# Nanobody variants against a Dictyoglomus ArsR regulator

The site on this ArsR-family transcriptional regulator from Dictyoglomus posed a problem of mixed chemistry. Its helices displayed hydrophobic side chains among acidic and basic ones, next to a short, largely polar loop. A binder had to cover the greasy surface while accommodating polar groups that would otherwise be satisfied by water.

Target sequence: MPKKENYTALSDEALQNMSDILKILAHPLRIKLIFILAQNSATVSDLLKILNVRQPNLSQHLTLLKRVKLLKTKREGKSVYYQLSHPEIRDLLESINEITKEIQR

Starting nanobody (VHH): QVQLQESGGGLVQPGGSLRLSCAASGFSFELYGMSWVRQAPGEGREWVSTISAFTNITAYADSVKGRFTIARDNVKNTLYLLMDSLKSDDTAVYYCAYGWGHRRKYAYWGQGTQVTVSS

The two are predicted to dock like this:
């Protein structure tokens, strides 16, 4: 009878899913969006002002992040607010930031 | 853990100026928006000003617009509030807050620094 392996082994599907999320995070504007939204939810109007970018560019990134379920929306009155679906993603990006500082030292 | 420590408050005459500072530690200050709020005796907390991360876009409450200036120094991890043309209505405890925008609650804020405007 085969012995059970340690539960910490990753499947090929899990590795692919992790790779897909990392690819989504690999864009400066999307990284900024995560840090902004980690503090507060925001409307498109708020984000356009804070990021100083054009609406089609911002909308493309918001749509991508929402499609992969890293962002969600909530309607409050006439406004739609974006927020992080998984706030712990901020901690991952913080760690990456610290690594980049060490590499560049 | 996030730590915010305000300083620079004091007693000043009407029309005078003060510069408040907020030393930040325990987080990557440069990545986050920051705000100033104040609380006068017997009143709720009033949002004063905010400055965004990355673009340093600022906003002010109508009551202070044109008189107060928010600024940040990402090298020193310090938030500032430059207050000019002070009035008695500006008397309050001023708090540095972790968060951008006009909010009723922020995740973290400091112990506050007292500003008193009196002739």
């Amino acid at each position: 009878m085969p012995k059970k392996e340690n539960y910490t082994a990753l499947s090929d599907e899990a590795l692919q899913n992790m790779s897909d999320i990392l690819k989504i995070l690999a864009h400066p504007l999307r990284i900024k969006l995560i840090f902004i939204l980690a503090q507060n939810s925001a409307t498109v109007s708020d984000l356009l002002k804070i990021l100083n970018v054009r609406q089609p560019n911002l909308s493309q990134h918001l749509t991508l992040l929402k499609r992969v379920k890293l962002l969600k929306t909530k309607r409050e009155g006439k406004s739609v607010y974006y927020q992080l679906s998984h706030p712990e993603i901020r901690d991952l990006l913080e760690s990456i930031n610290e690594i980049t500082k060490e590499i560049q030292r | 853990q996030v730590q915010l420590q305000e300083s620079g408050g004091g007693l000043v005459q009407p029309g005078g100026s003060l510069r408040l500072s907020c030393a930040a530690s325990g987080f990557s200050f440069e990545l986050y928006g920051m705000s100033w709020v104040r609380q006068a005796p017997g009143e709720g907390r009033e949002w004063v000003s905010t400055i965004s991360a990355f673009t340093n876009i600022t906003a002010y409450a109508d009551s202070v617009k044109g008189r107060f200036t928010i600024a940040r120094d990402n090298v020193k991890n310090t938030l500032y509030l430059l207050m000019d043309s002070l009035k008695s209505d500006d008397t309050a405890v001023y708090y540095c807050a972790y968060g951008w925008g006009h909010r009723r609650k922020y995740a973290y804020w400091g112990q506050g620094t007292q500003v008193t405007v009196s002739s």

Each effect reflects a model's assessment of a predicted interface, so structures and outcomes alike were computed, not measured. Every mutant was made from the incumbent, the best design up to that point, and compared with it. All mutations were in the binder, and numbering runs sequentially along each chain instead of following an antibody scheme.

## CDR1 and CDR3 around target Gln39

The first mutation, p.Gly33Arg, replaced a CDR1 glycine whose backbone hydrogen-bonded to target Gln39. The result was a large predicted loss. The mutant could not be placed reliably on the target, perhaps because such a close backbone approach left too little room for a long side chain.

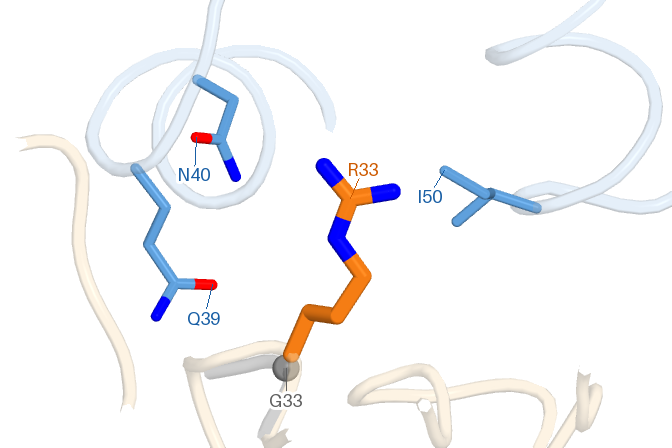
The p.Gly33Arg mutant laid onto the earlier pose, with the old residue gray, the new side chain orange and target Gln39, Asn40 and Ile50 blue. Only one of the repeated predictions is pictured each time, with dashes for its possible hydrogen bonds; some don't hold up in repeat predictions, and the text doesn't count them.

In CDR3, p.Trp100Arg replaced a tryptophan that lay against target Ile36, Gln39, Asn40, Ala42, Asp46 and Ile50. Its ring hydrogen-bonded to the target Ile36 backbone, and its own backbone to target Asn40. This mutation was expected to hurt badly. No dependable complex emerged, suggesting that a flexible cation could not substitute for the broad indole ring.

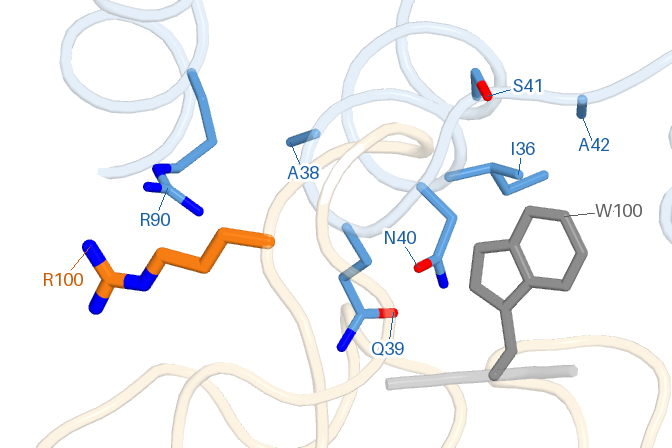
The p.Trp100Arg mutant laid onto the earlier pose, near target Ile36, Gln39, Asn40 and Arg90.

## CDR2 around target Ile50

Binder Thr55 rested on target Ile50 and Leu51 and hydrogen-bonded to the backbone of the former. With p.Thr55Asp, the design was expected to be a stronger binder, and it became the incumbent. Asp55 traded those contacts for a salt bridge to target Lys32, a charge pairing that probably outweighed them. Elsewhere, binder Ile57 reached target Leu51 and binder Arg104 paired with target Asp46, while target Glu94 lost its hydrogen bond to binder Ser28 and its packing with binder Tyr32.

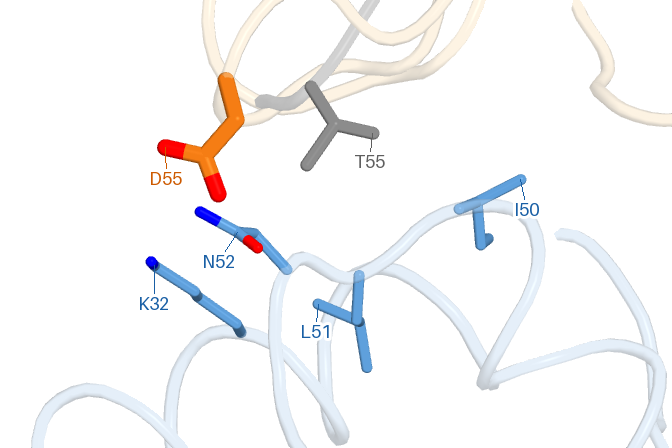
The p.Thr55Asp mutation with target Lys32, Ile50, Leu51 and Asn52.

The mutation p.Ile57Ser changed a side chain that now leaned on target Ile50, Leu51 and Asn52. A large predicted loss followed, and the binding geometry became uncertain. A small, polar serine presumably could not cover this mostly hydrophobic patch.

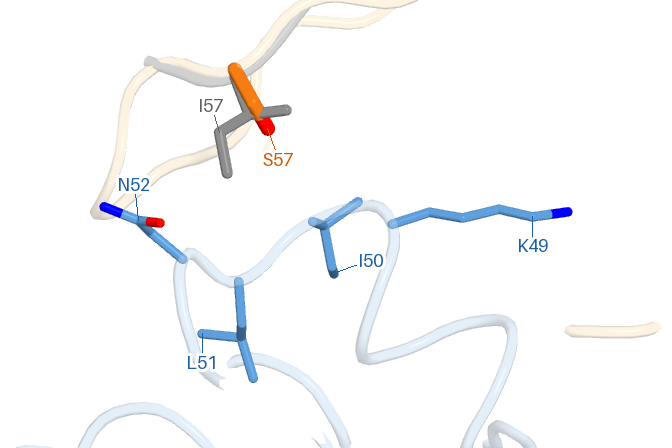
The p.Ile57Ser mutant superposed on the earlier pose, beside target Lys49, Ile50, Leu51 and Asn52.

Binder Ser52 only grazed target Ile50 before p.Ser52Phe. The mutation was expected to help and was carried forward with Asp55. Phe52 settled against that isoleucine, probably burying nonpolar surface that serine was too short to cover. Binder Trp100 also gained contact with target Ser41, although binder Tyr32 lost a hydrogen bond to target Arg90 and binder Ile57 left target Leu51.

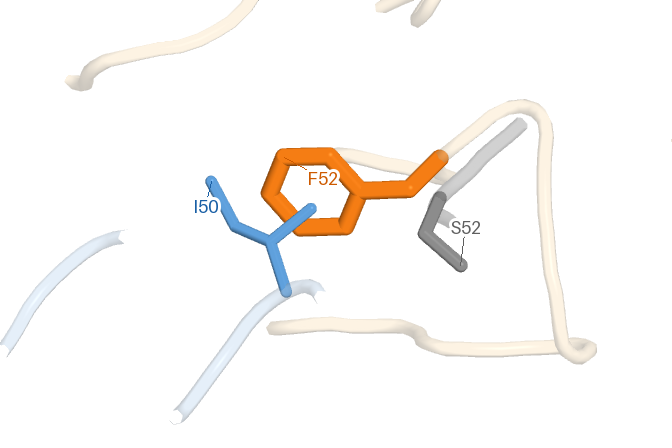
The p.Ser52Phe mutation beside target Ile50.

## Side chains facing target Phe35, Ile36 and Gln39

With p.Trp100Phe, a different aromatic replaced the indole that spanned target Ile36, Gln39 through Ala42, and Ile50. The mutant was expected to be a weaker binder. Phe100 kept much of the packing but lost target Ser41 and Ala42, and it had no ring NH to offer the target Ile36 backbone. Both ring size and that hydrogen bond likely mattered.

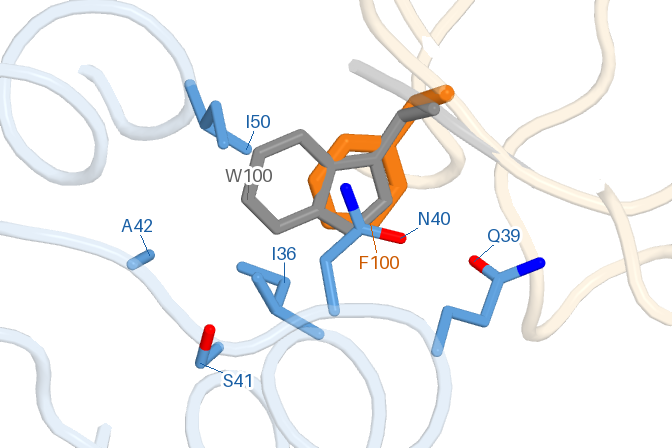
The p.Trp100Phe mutation among target Ile36, Gln39, Asn40, Ser41, Ala42 and Ile50.

In CDR1, p.Leu31Ile put an isomer in place of the leucine touching target Phe35 and Asn97. This brought a predicted loss. Ile31 still met target Phe35 but contacted Glu94 instead of Asn97, so branching nearer the backbone seemed to suit this surface less well.

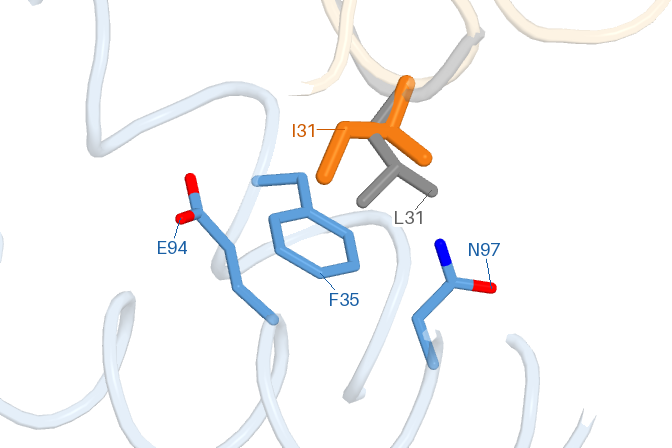
The p.Leu31Ile mutation with target Phe35, Glu94 and Asn97.

Binder Tyr32 sat among target Phe35, Gln39, Arg90 and Glu94, hydrogen-bonding to the glutamate. The mutation p.Tyr32Phe was expected to hurt severely. Phe32 kept all those packing partners but could not make the hydrogen bond, which pointed to the hydroxyl as the important difference. A new bond from binder Ser28 to target Glu98 apparently did not compensate.

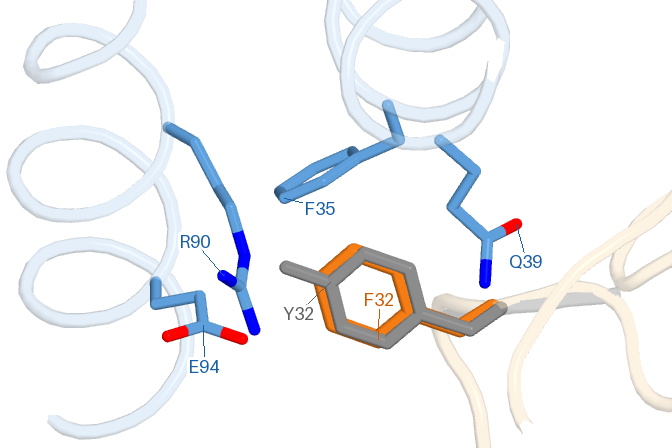
The p.Tyr32Phe mutation with target Phe35, Gln39, Arg90 and Glu94.

Next, p.Trp100Arg was applied in the Phe52 and Asp55 background, where the indole bridged the target's loop and its Ile36 and Ile50. The predicted loss was again large. Arg100 held no persistent contact with the target, consistent with a surface better suited to a flat, mostly nonpolar ring.

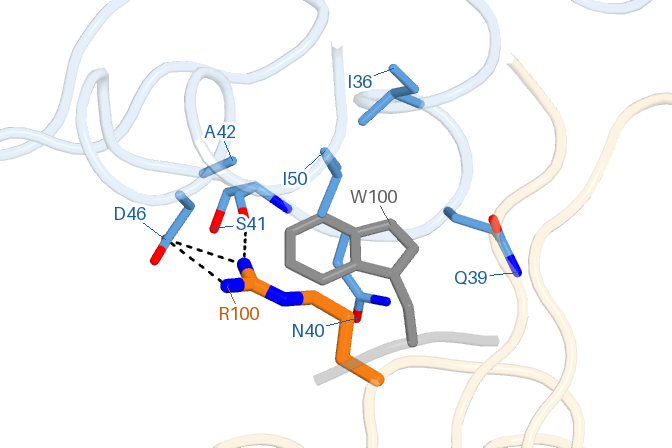
The p.Trp100Arg mutation near target Ile36, Gln39, Asn40, Asp46 and Ile50.

The CDR2 mutation p.Phe54Ile replaced a ring lying against target Lys32, Phe35 and Ile36. This mutant was expected to be a far weaker binder, and it had no trustworthy placement. Hydrophobicity alone appeared insufficient, possibly because isoleucine lacked the ring's reach and flat face.

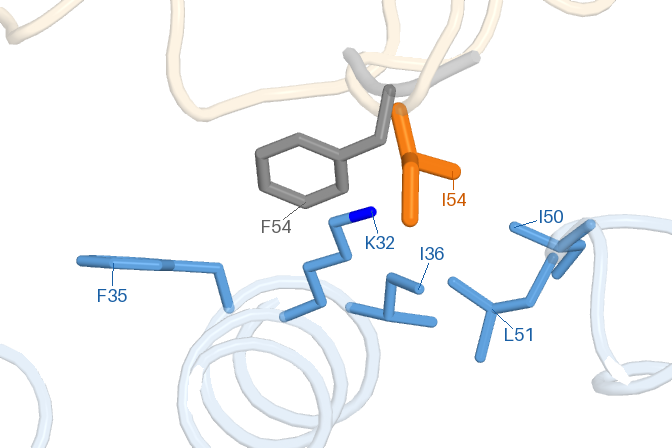
The p.Phe54Ile mutant laid onto the earlier pose, with target Lys32, Phe35, Ile36, Ile50 and Leu51.

## Polar contacts at target Gln39, Lys32 and Arg90

Binder Gly33, bonded through its backbone to target Gln39, was next changed by p.Gly33Gln. A large loss was predicted. Gln33 preserved the bond and added packing on that residue, but binder Tyr98 lost its own contact there, and binder Trp100 lost both its packing and its hydrogen bond at target Ile36. The long side chain seemed to crowd its neighbours out of position.

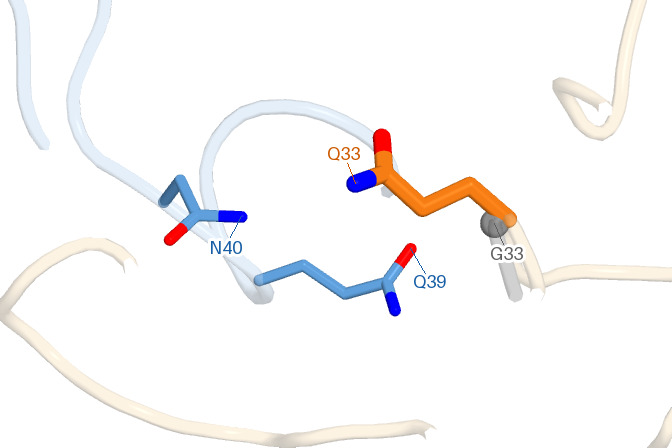
The p.Gly33Gln mutation beside target Gln39 and Asn40.

The mutation p.Asp55Leu exchanged the aspartate paired with target Lys32 for a nonpolar residue of similar shape. It was expected to hurt greatly. Leu55 found target Phe35 and Ile36, but the salt bridge was gone. Together with the earlier comparison against threonine, this suggested that complementary charge was worth more here than packing.

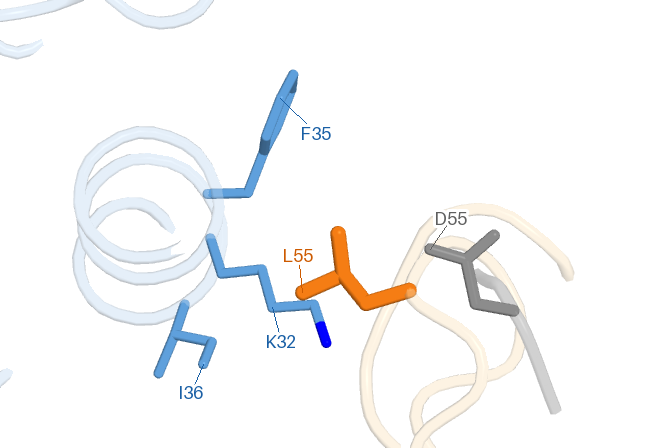
The p.Asp55Leu mutation with target Lys32, Phe35 and Ile36, the previous binder laid onto the new pose.

In CDR3, p.Tyr98Arg altered a tyrosine that touched target Gln39 and hydrogen-bonded to target Arg90. The prediction was a much weaker binder. Arg98 brought its positive charge close to that arginine, making repulsion a likely cause. Binder Tyr32 also lost its packing with target Phe35.

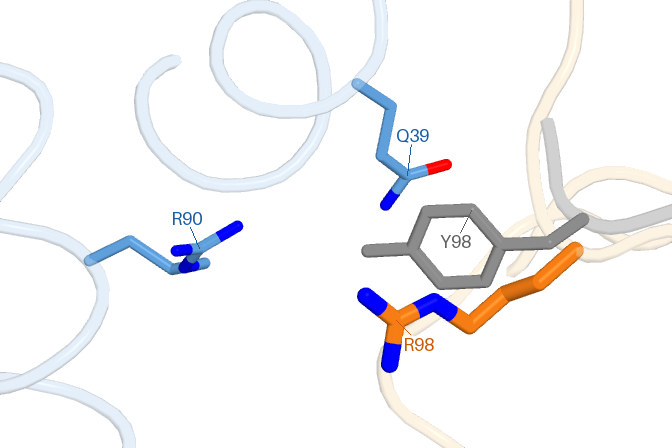
The p.Tyr98Arg mutation with target Gln39 and Arg90.

## CDR1 across the target helices

The mutation p.Gly33Arg recurred on the current incumbent, whose glycine still made the backbone bond to target Gln39. Once more there was a large predicted loss, with no reliable bound arrangement. The CDR2 changes had apparently done nothing to make room for arginine.

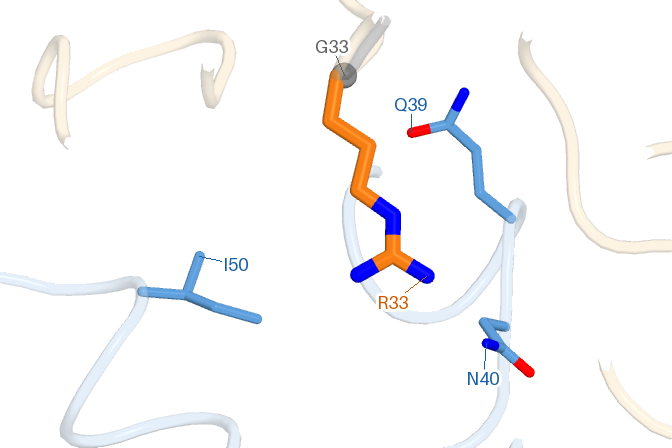
The p.Gly33Arg mutant laid onto the incumbent's pose, near target Gln39, Asn40 and Ile50.

With p.Tyr32Glu, an acid replaced the tyrosine that packed near target Arg90 and bonded to target Glu94. The mutant was expected to bind far more weakly. Glu32 formed a salt bridge with target Arg90 and a hydrogen bond with target Gln39, yet lost target Phe35 and Glu94. The new polar contacts probably could not repay the missing ring and hydroxyl.

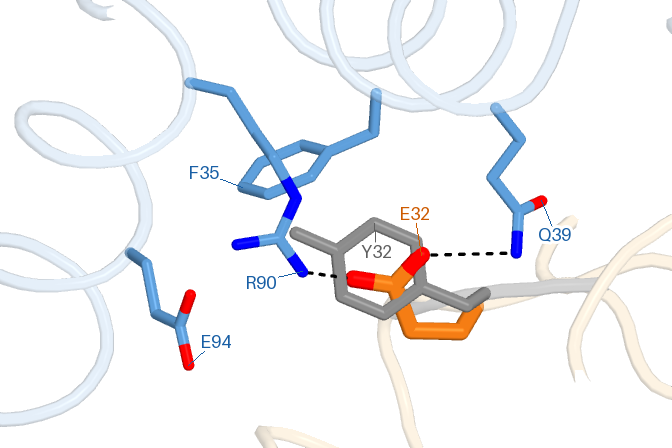
The p.Tyr32Glu mutation among target Phe35, Gln39, Arg90 and Glu94.

The opposite charge came with p.Tyr32Arg, at the same tyrosine between target Phe35, Gln39, Arg90 and Glu94. A large predicted loss resulted, and the complex could not be modelled with confidence. Across its replacements, this position appeared to need tyrosine's ring and hydroxyl together.

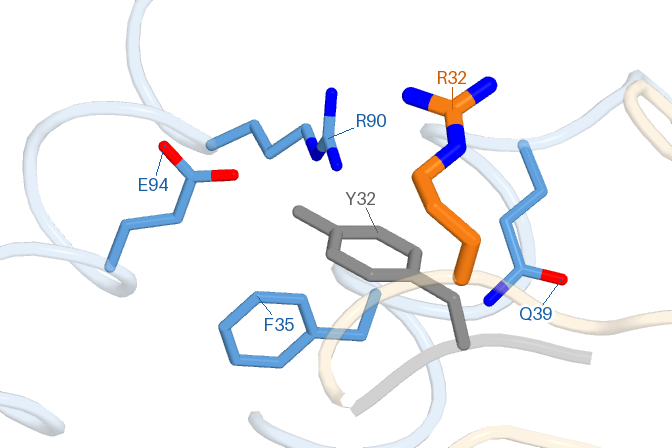
The p.Tyr32Arg mutation with target Phe35, Gln39, Arg90 and Glu94.

Binder Leu31, in contact with target Phe35 and Asn97, was then changed by p.Leu31Thr. This was expected to hurt substantially, and the mutant's position on the target was unresolved. Threonine shares isoleucine's early branch but is smaller and polar, so it may have given up hydrophobic cover as well as shape.

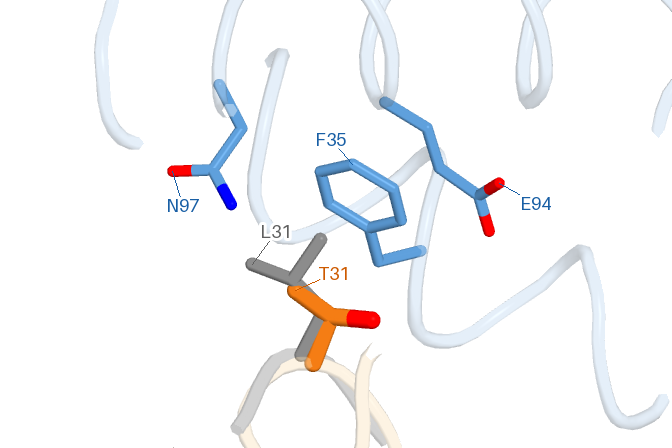
The p.Leu31Thr mutant superposed on the earlier pose, with target Phe35, Glu94 and Asn97.

The mutation p.Gly33Ala added a methyl group where the binder backbone bonded to target Gln39. It gave a predicted gain, and the mutant became the incumbent. Ala33 kept the bond and added no contacts, so the contacts did not explain the result. A methyl may have steadied the loop while fitting where glutamine and arginine could not.

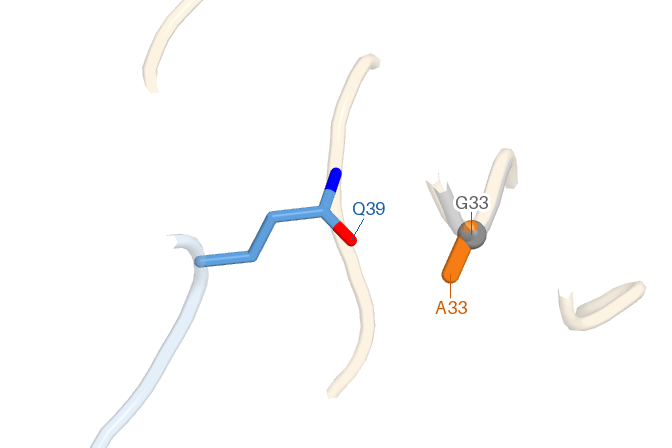
The p.Gly33Ala mutation beside target Gln39.

## CDR3 beside target Asn40

The mutation p.His102Asp changed a histidine that had no lasting contact with the target. It was expected to help and was kept. Asp102 only brushed target Asn40, which gained packing from binder Lys105 and lost a hydrogen bond to binder Arg104. These shifts offered no clear explanation, though an acid might have reorganized this basic stretch of CDR3.

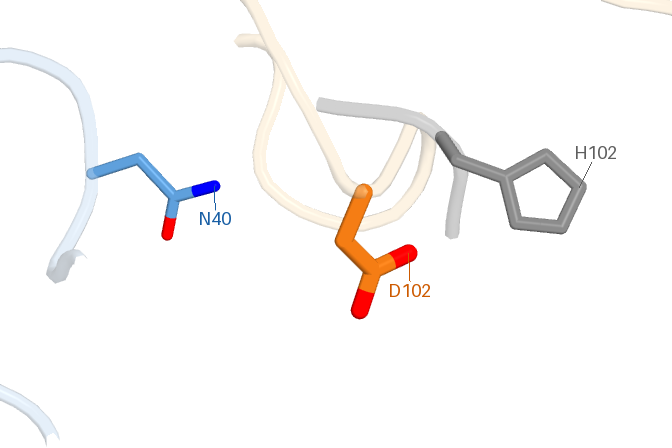
The p.His102Asp mutation near target Asn40, the previous binder laid onto the new pose.

## The whole interface

The best design overall combined p.Gly33Ala, p.Ser52Phe, p.Thr55Asp and p.His102Asp. It was expected to be a far stronger binder than the starting nanobody, and its interface was predicted with confidence.

Final sequence: QVQLQESGGGLVQPGGSLRLSCAASGFSFELYAMSWVRQAPGEGREWVSTIFAFDNITAYADSVKGRFTIARDNVKNTLYLLMDSLKSDDTAVYYCAYGWGDRRKYAYWGQGTQVTVSS

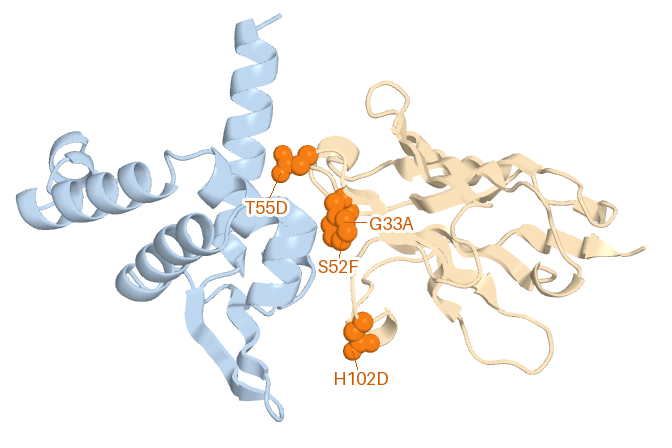
The final complex, with the target pale blue, the binder pale orange and the side chains that differ from the start as orange spheres.

The predictions favored an interface carried by aromatic side chains. Binder Trp100 covered target Ile36, Ile50 and the loop around Asn40 while donating a hydrogen bond. Binder Tyr32 combined ring packing with a bond to target Glu94, binder Phe54 lay across target Lys32, Phe35 and Ile36, and binder Tyr98 met target Gln39. Around them, the preferred binder residues were hydrophobic: Leu31 against target Phe35, and Phe52 and Ile57 against target Ile50.

The predictions also favored an acid at binder position 55 to pair with target Lys32, a small alanine at 33 and, for less evident reasons, aspartate at 102. They argued against long side chains at 33, positive charge at 98 near target Arg90, and small polar residues at 31 or 57. Even conservative swaps were disfavored when they altered the branching of binder Leu31 or removed the hydrogen-bond donor from binder Tyr32 or Trp100.